The target is a DUF1874 domain-containing protein from Vibrio.

Target sequence: MLEHIMAVFLLNSPVLTTFGRYHYTGPLTVPEVKNKLNHGFVSAIGHESAAKFLTQLTGISIPYQRIAIEMAIGDEAVVFDLKTRLPQEDMMSLRLENVSFQFGLLVREDDGE

Starting minibinder sequence: GKRRKRAYIIVKDGDNYRLIENVLDLDTNIIKVSKVDEIFKTKEDAKAFARENLGYVADDQYSPDAWHEDQ

Computed backbone of the complex, before any changes:
Amino acid sequence: MLEHIMAVFLLNSPVLTTFGRYHYTGPLTVPEVKNKLNHGFVSAIGHESAAKFLTQLTGISIPYQRIAIEMAIGDEAVVFDLKTRLPQEDMMSLRLENVSFQFGLLVREDDGE
Amino acid sequence: GKRRKRAYIIVKDGDNYRLIENVLDLDTNIIKVSKVDEIFKTKEDAKAFARENLGYVADDQYSPDAWHEDQ
Repeated sequence: MLEHIMAVFLLNSPVLTTFGRYHYTGPLTVPEVKNKLNHGFVSAIGHESAAKFLTQLTGISIPYQRIAIEMAIGDEAVVFDLKTRLPQEDMMSLRLENVSFQFGLLVREDDGE
Repeated sequence: GKRRKRAYIIVKDGDNYRLIENVLDLDTNIIKVSKVDEIFKTKEDAKAFARENLGYVADDQYSPDAWHEDQ
């Protein structure tokens, strides 16, 4: 039996495509985000401007990647939760002075409980 | 009843498109993810359906403005 090592993901939305139950909490502070990401993570930040913004904000190299993710039970995700309602085209030009955001923490829950 | 927010996202399903529903329960902070039964030929049909029947839909899972309060 393979042991699953808990994974940490970084998402630009708490909207998920994999069926299941997830616990969504927060907000996280920037230091808390850095602590979650410092030991390795998988980026699913789907916009280059968001990846650049997050790299600047956290000091952690955050790549732009449009990848499908699957969270196993117990996996965690830091969610970049943009609070300003923007048309999709405005995501291409994110700047620090023009956005309101929070970080959330998403945990994949046991499906039967 | 309960306080809830909903988000709908378009995903490709073979040659068609489908809507995925995320329901956030604000009392428990649990998100449940499931599918909408309807299948669509184009993204535009899925968007029109969502706007007319569900309120709002994100183009994909990378959209930052997906969540809306339950009616």

All structures and binding changes described here are computed predictions, and none has been checked by experiment.

Q: With the starting binder as the reference, what does I30L/Y62H do?

A: Predicted affinity is essentially unchanged, so the reference stays. The binder's His62, in a loop, adds hydrogen bonds to target Asn12 and the Ala44 backbone, while its Leu30, in the third strand, keeps target His23 but loses Arg21. The changes may offset each other.

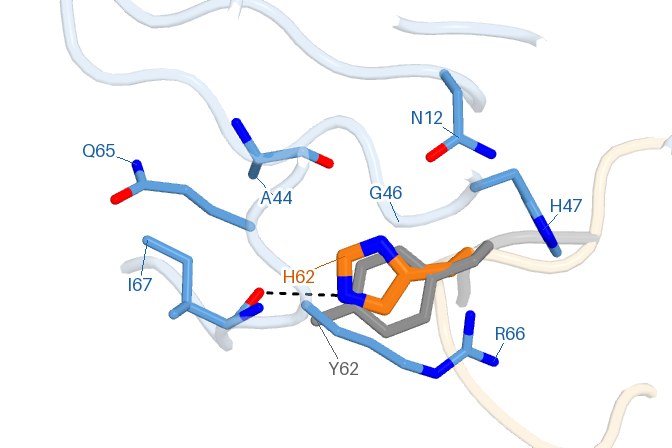
Y62H beside target Asn12, Gly46, His47 and Arg66, with the old side chain gray, the new one orange and target residues blue. In every panel, a dashed line is a polar contact in that particular model; the text goes by what most predictions agree on, which may be fewer bonds.

Q: How does L24A/N29Q fare?

A: Predicted binding holds level, and the reference stands. The binder's Leu24 only grazed target Tyr24, so alanine gives up little. Its Gln29 keeps the backbone hydrogen bond to Tyr24, a link that needs no particular side chain.

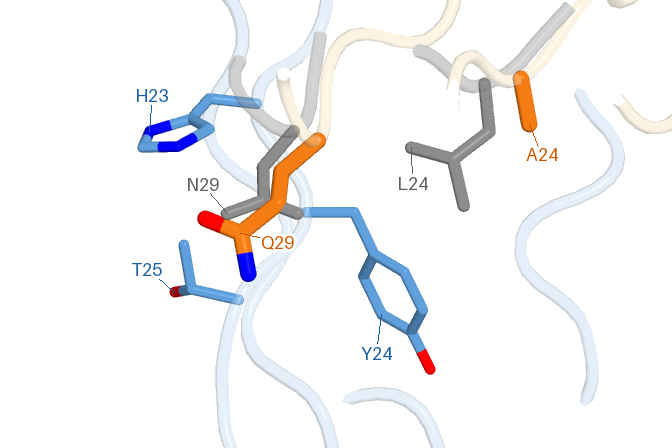
N29Q and L24A near target His23, Tyr24 and Thr25.

Q: What happens with V11N/N22L/Y62I?

A: The mutant brings a large predicted loss and is dropped. No reliable complex emerges. In the reference, binder Val11 touches target Thr17, Asn22 hydrogen-bonds to the target's Leu16 backbone, and Tyr62 lies against target Gly46, His47 and Arg66. Leucine cannot make Asn22's side-chain bond, but any of the mutations could be responsible.

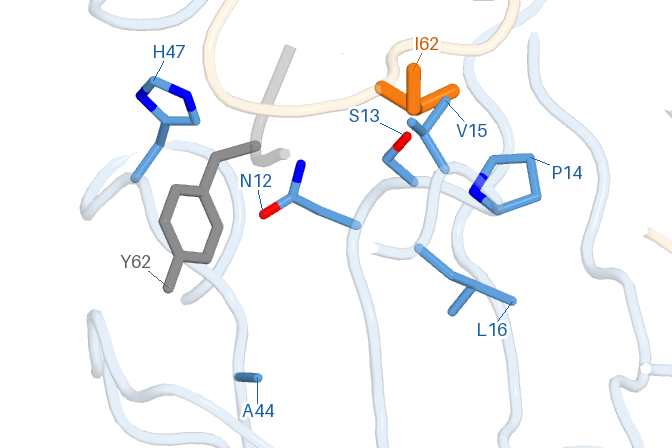
Y62I, overlaid on the reference pose, near target Asn12, Ala44 and His47.

Q: What about N29E alone?

A: Predicted affinity rises sharply, and this mutant becomes the reference. The binder's Glu29 keeps the backbone pairing with target Tyr24 and adds a hydrogen bond to His23, a natural partner for a carboxylate. That bond may contribute, though the picture is mixed: binder Asp60 loses its salt bridge to target Arg66, and binder Tyr62 its backbone bonds to Asn12 and His47.

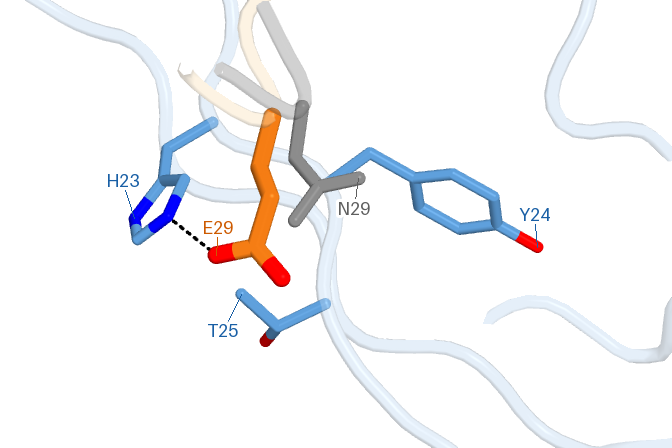
N29E beside target His23, Tyr24 and Thr25.

Q: Does K32E/K35P/Y62F change anything?

A: There is no clear predicted change, and it is not kept. The binder's Glu32 and Pro35 touch target Arg21 and Phe19, as the lysines did. Its Phe62 restores the backbone bonds to target Asn12 and His47, and the salt bridge returns, but binder Pro64 leaves target Lys83 and Arg85.

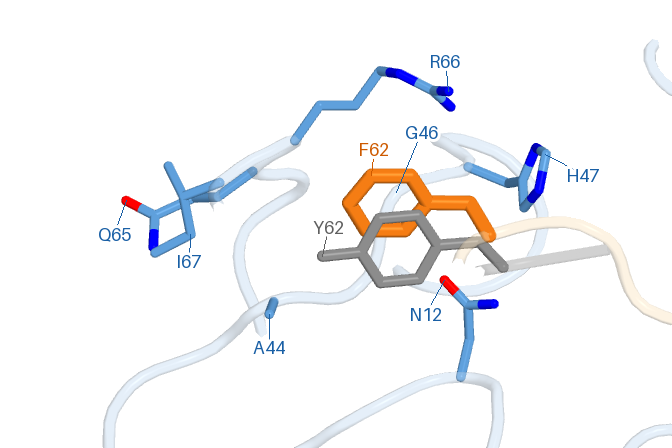
Y62F, with the old binder overlaid on the new pose, near target Gly46, Arg66 and Ile67.

Q: What does E29I/I30Y do?

A: It is predicted to weaken binding greatly and is discarded. The model finds no dependable placement. Isoleucine cannot make binder Glu29's hydrogen bond to target His23, and tyrosine may be too bulky where binder Ile30 met Arg21 and His23. The two effects cannot be separated.

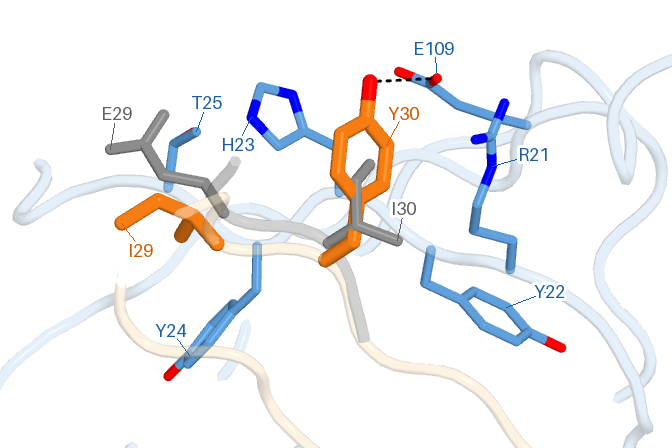
I30Y and E29I near target Arg21, Tyr22, His23 and Tyr24.

Q: How does E29H/Y56H/Y62F compare?

A: It gives a predicted gain and becomes the reference. The binder's Phe62 settles against target Gly46, Arg66 and Ile67, and its Asp60 regains the salt bridge to Arg66. Binder His29 keeps the backbone pairing without bonding to target His23, so that bond appears dispensable. Position 56 has no lasting contact before or after. No single mutation can take the credit, especially as Y62F was part of an earlier neutral mutant.

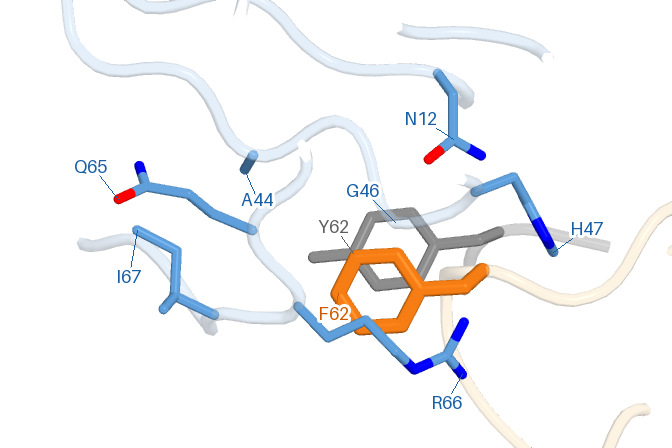
Y62F, with the old binder overlaid on the new pose, among target Gly46, His47, Arg66 and Ile67.

Q: What follows from V11L/N22Y?

A: Predicted affinity falls steeply, so the reference stays. No credible pose is found. Tyrosine replaces the small binder Asn22, which touched target Val15 and bonded to the Leu16 backbone. Both mutants lacking Asn22 lose their pose, suggesting that it matters, although both also alter binder Val11.

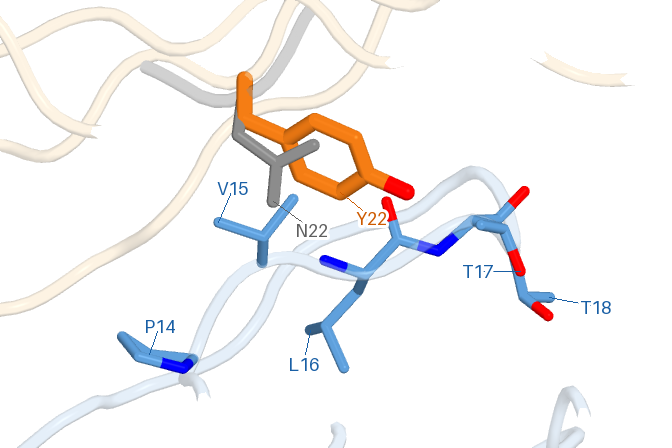
N22Y, overlaid on the reference pose, near target Val15, Leu16 and Thr17.

Q: And K35P/S63D?

A: This pair is predicted to strengthen binding and is carried forward as the reference. The binder's Pro35 keeps the contact with target Phe19, its nonpolar ring suiting an aromatic neighbor, and its Asp63 just reaches target Ser13. Binder Phe62 also recovers a backbone bond to target Asn12. K35P appeared earlier in a neutral mutant, so its share is uncertain.

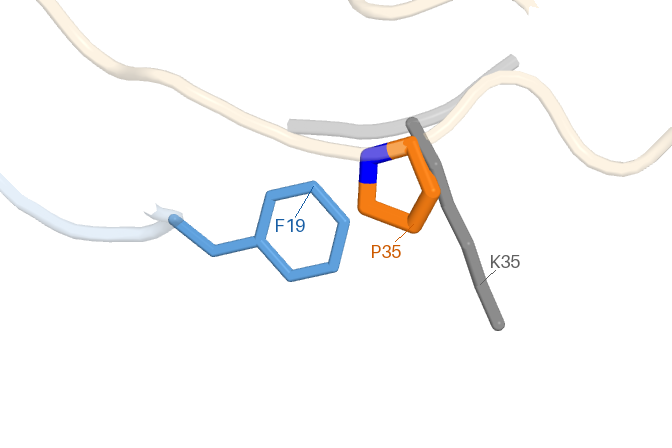
K35P beside target Phe19.

Q: What is the effect of I31E/P35V/Q61M?

A: A large predicted loss rules it out. The binder docks differently, losing its contacts from position 31 to target Tyr22 and Tyr24, from 35 to Phe19 and from 61 to Val15. Putting a charge where binder Ile31 lay against an aromatic ring is a plausible cause, though it is not isolated.

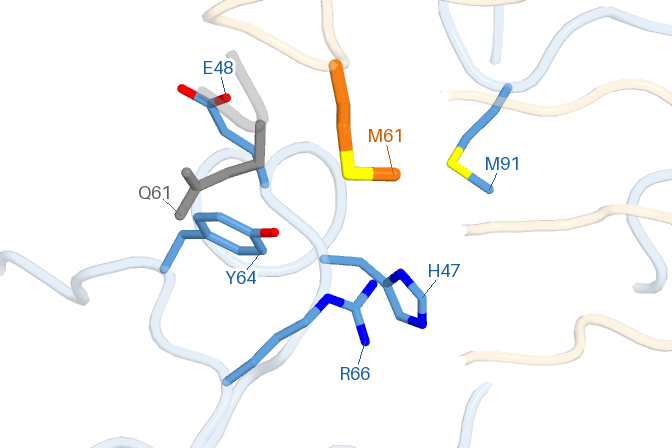
Q61M, with the old binder overlaid on the new pose, near target His47, Arg66 and Met91.

Q: How does P35Q/D60P turn out?

A: Predicted binding weakens greatly, and the reference stands. The binder's Gln35 still touches target Phe19, but its Pro60 cannot form the salt bridge to Arg66. The pose shifts, and binder Phe62 loses target Asn12 and Gly46. Proline's restricted backbone may distort this loop.

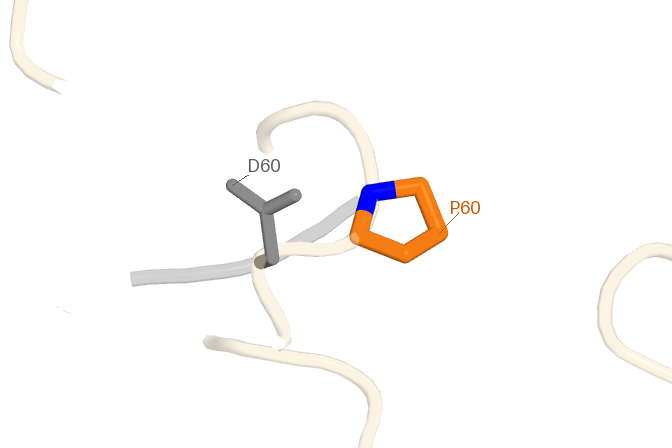
D60P, with the old binder overlaid on the new pose and no target residue close enough to draw.

Q: What does Q61D do by itself?

A: Predicted affinity falls, and the mutation is not kept. Binder residue 61 leaves target Val15 and hydrogen-bonds to His47. Meanwhile, binder Asp60 loses its salt bridge and Phe62 loses target Asn12 and Gly46. In this loop, the new bond seems not to repay what its neighbors give up.

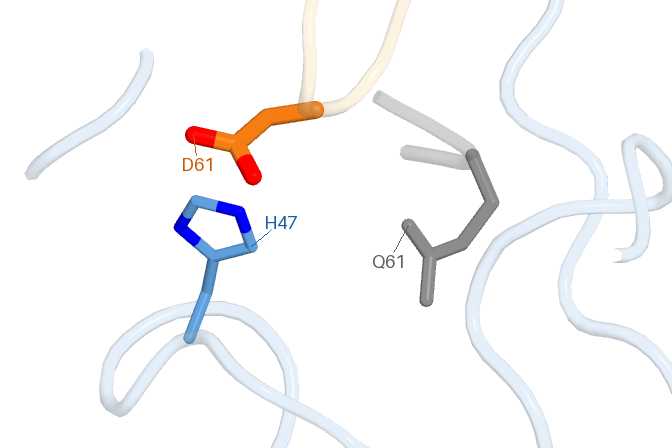
Q61D, with the old binder overlaid on the new pose, beside target His47.

Q: Does V11I make a difference?

A: Predicted affinity stays about the same, as does the reference. In the binder's first strand, isoleucine only brushes target Thr17, just as valine did, so the extra carbon apparently adds little.

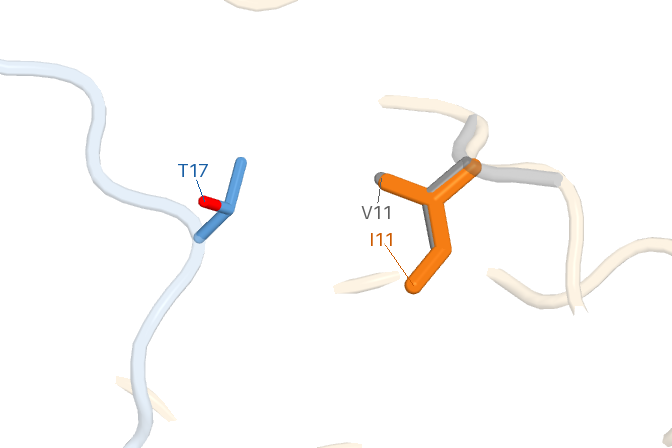
V11I beside target Thr17.

Q: What about T28S?

A: The prediction is neutral, and the mutation is left behind. Either side chain in this binder loop merely skims target His23. A salt bridge appears between binder Asp65 and target Arg85, without evident benefit.

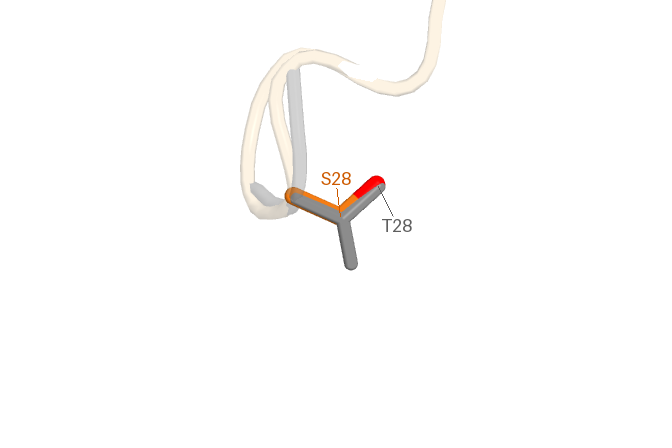
T28S, with no target residue close enough to draw.

Q: How does I9N/I30F/F62V perform?

A: It is predicted to weaken binding markedly and is rejected. The binder's Asn9 touches target Thr17 instead of Val15, and its Val62 abandons Gly46, Arg66 and Ile67, lying against Asn12 and Leu82. Binder Phe30 reaches more of the target, including Arg21 and Glu109, but the reduced nonpolar surface at 9 and 62 may outweigh that.

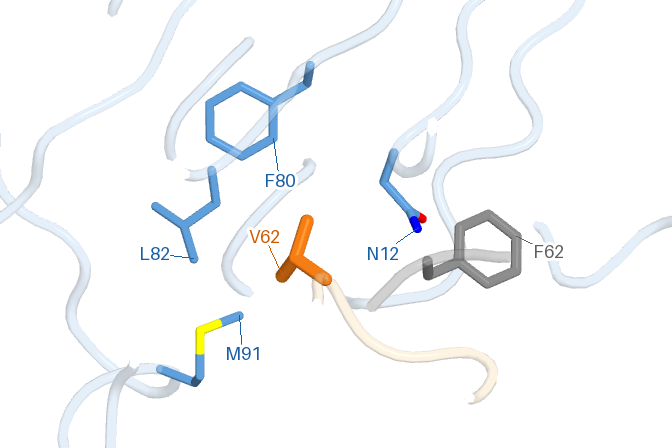
F62V, with the old binder overlaid on the new pose, near target Asn12, Phe80, Leu82 and Met91.

Q: What comes of D63L/A66L?

A: The result is a predicted loss, leaving the reference in place. The binder's Leu66 rests more fully against target Val15 than alanine did, while its Gln61 loses that contact. Binder Leu63 makes only glancing contacts and may leave a greasy side chain exposed. The contacts do not settle the cause.

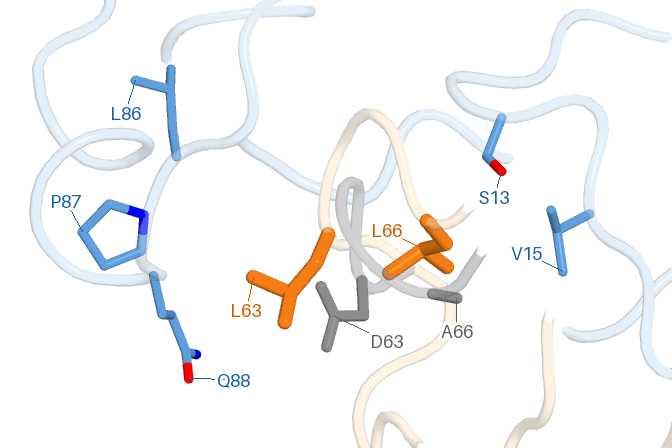
D63L and A66L near target Ser13, Val15 and Gln88.

Q: What does I30V/Q61D/F62M do?

A: Predicted affinity hardly moves, and the reference is retained. The binder's Val30 trades target His23 for Arg21, its Asp61 bonds to Asn12, Ser13 and His47, and the Arg66 salt bridge is lost. Binder Met62 reaches a nonpolar patch of target Ala50, Phe80, Leu82 and Met91. Since Q61D alone gave a predicted loss, its companions seem to compensate, perhaps through that patch.

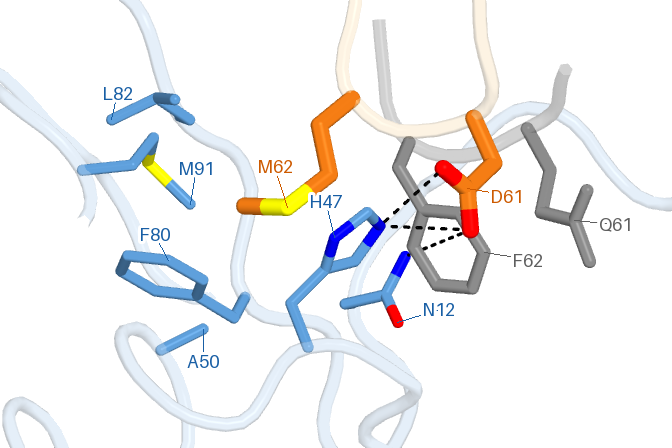
F62M and Q61D, with the old binder overlaid on the new pose, near target His47, Phe80, Leu82 and Met91.

Q: How does H29Y/Q61F/F62Y fare?

A: Predicted affinity drops sharply, and the mutant is set aside. The binder's Tyr29 keeps the backbone pairing with target Tyr24, and its Phe61 moves from Val15 to Thr17. Binder Tyr62 stays near target Gly46 and Arg66 but loses the backbone bonds to Asn12 and His47. Earlier references also carried Tyr62, and the contacts only partly explain so large a change.

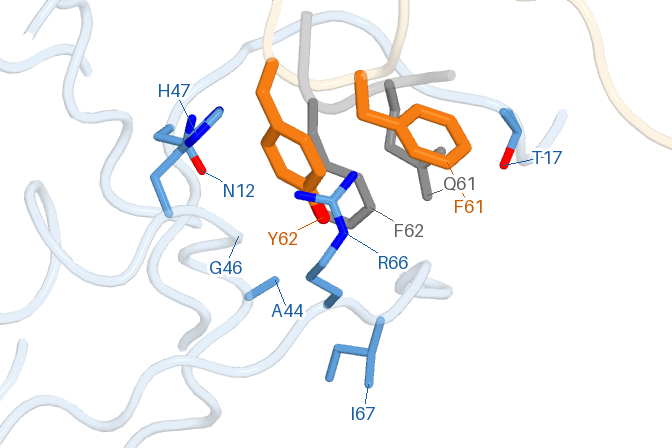
F62Y and Q61F near target Asn12, Thr17, His47 and Arg66.

The best design overall is the reference reached with K35P/S63D. It differs from the start by N29H/K35P/Y56H/Y62F/S63D, with a large predicted gain and a confidently modelled interface.

Final sequence: GKRRKRAYIIVKDGDNYRLIENVLDLDTHIIKVSPVDEIFKTKEDAKAFARENLGHVADDQFDPDAWHEDQ

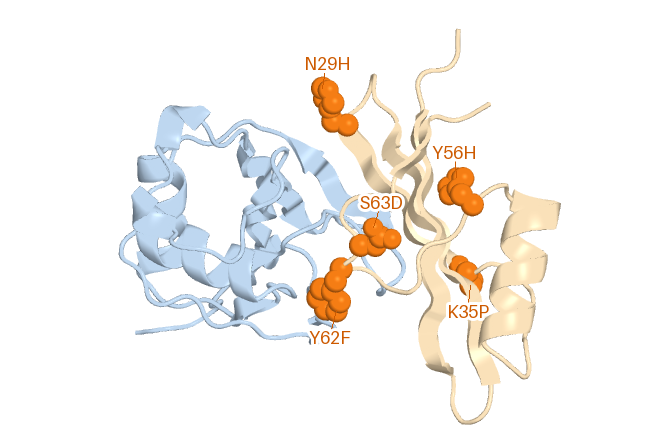
The whole final complex, with the target pale blue, the binder pale orange and side chains that differ from the start as orange spheres.

The predictions favor a binder whose residues 29, 31 and 33 pair backbone to backbone with target Tyr24, Tyr22 and Gly20. Position 29 does well with glutamate or histidine, while nonpolar Ile31, Val33 and Pro35 cover the target's Tyr24, Tyr22 and Phe19. Around target Pro14 to Thr17, the favored binder keeps hydrophobic Ile9, Ile20 and Trp67, with Asn22 bonding to the Leu16 backbone.

In the binder's loop, the predictions favor Asp60 opposite target Arg66, glutamine at 61, and phenylalanine at 62 against target Gly46, Arg66 and Ile67. Methionine at 62 is a possible alternative alongside Val30 and Asp61.

Q61D alone is disfavored. So are mutants that replace binder Asn22 or place an aromatic at 30, a charge at 31, proline at 60 or a β-branched residue at 62, although each of these was seen only together with other mutations.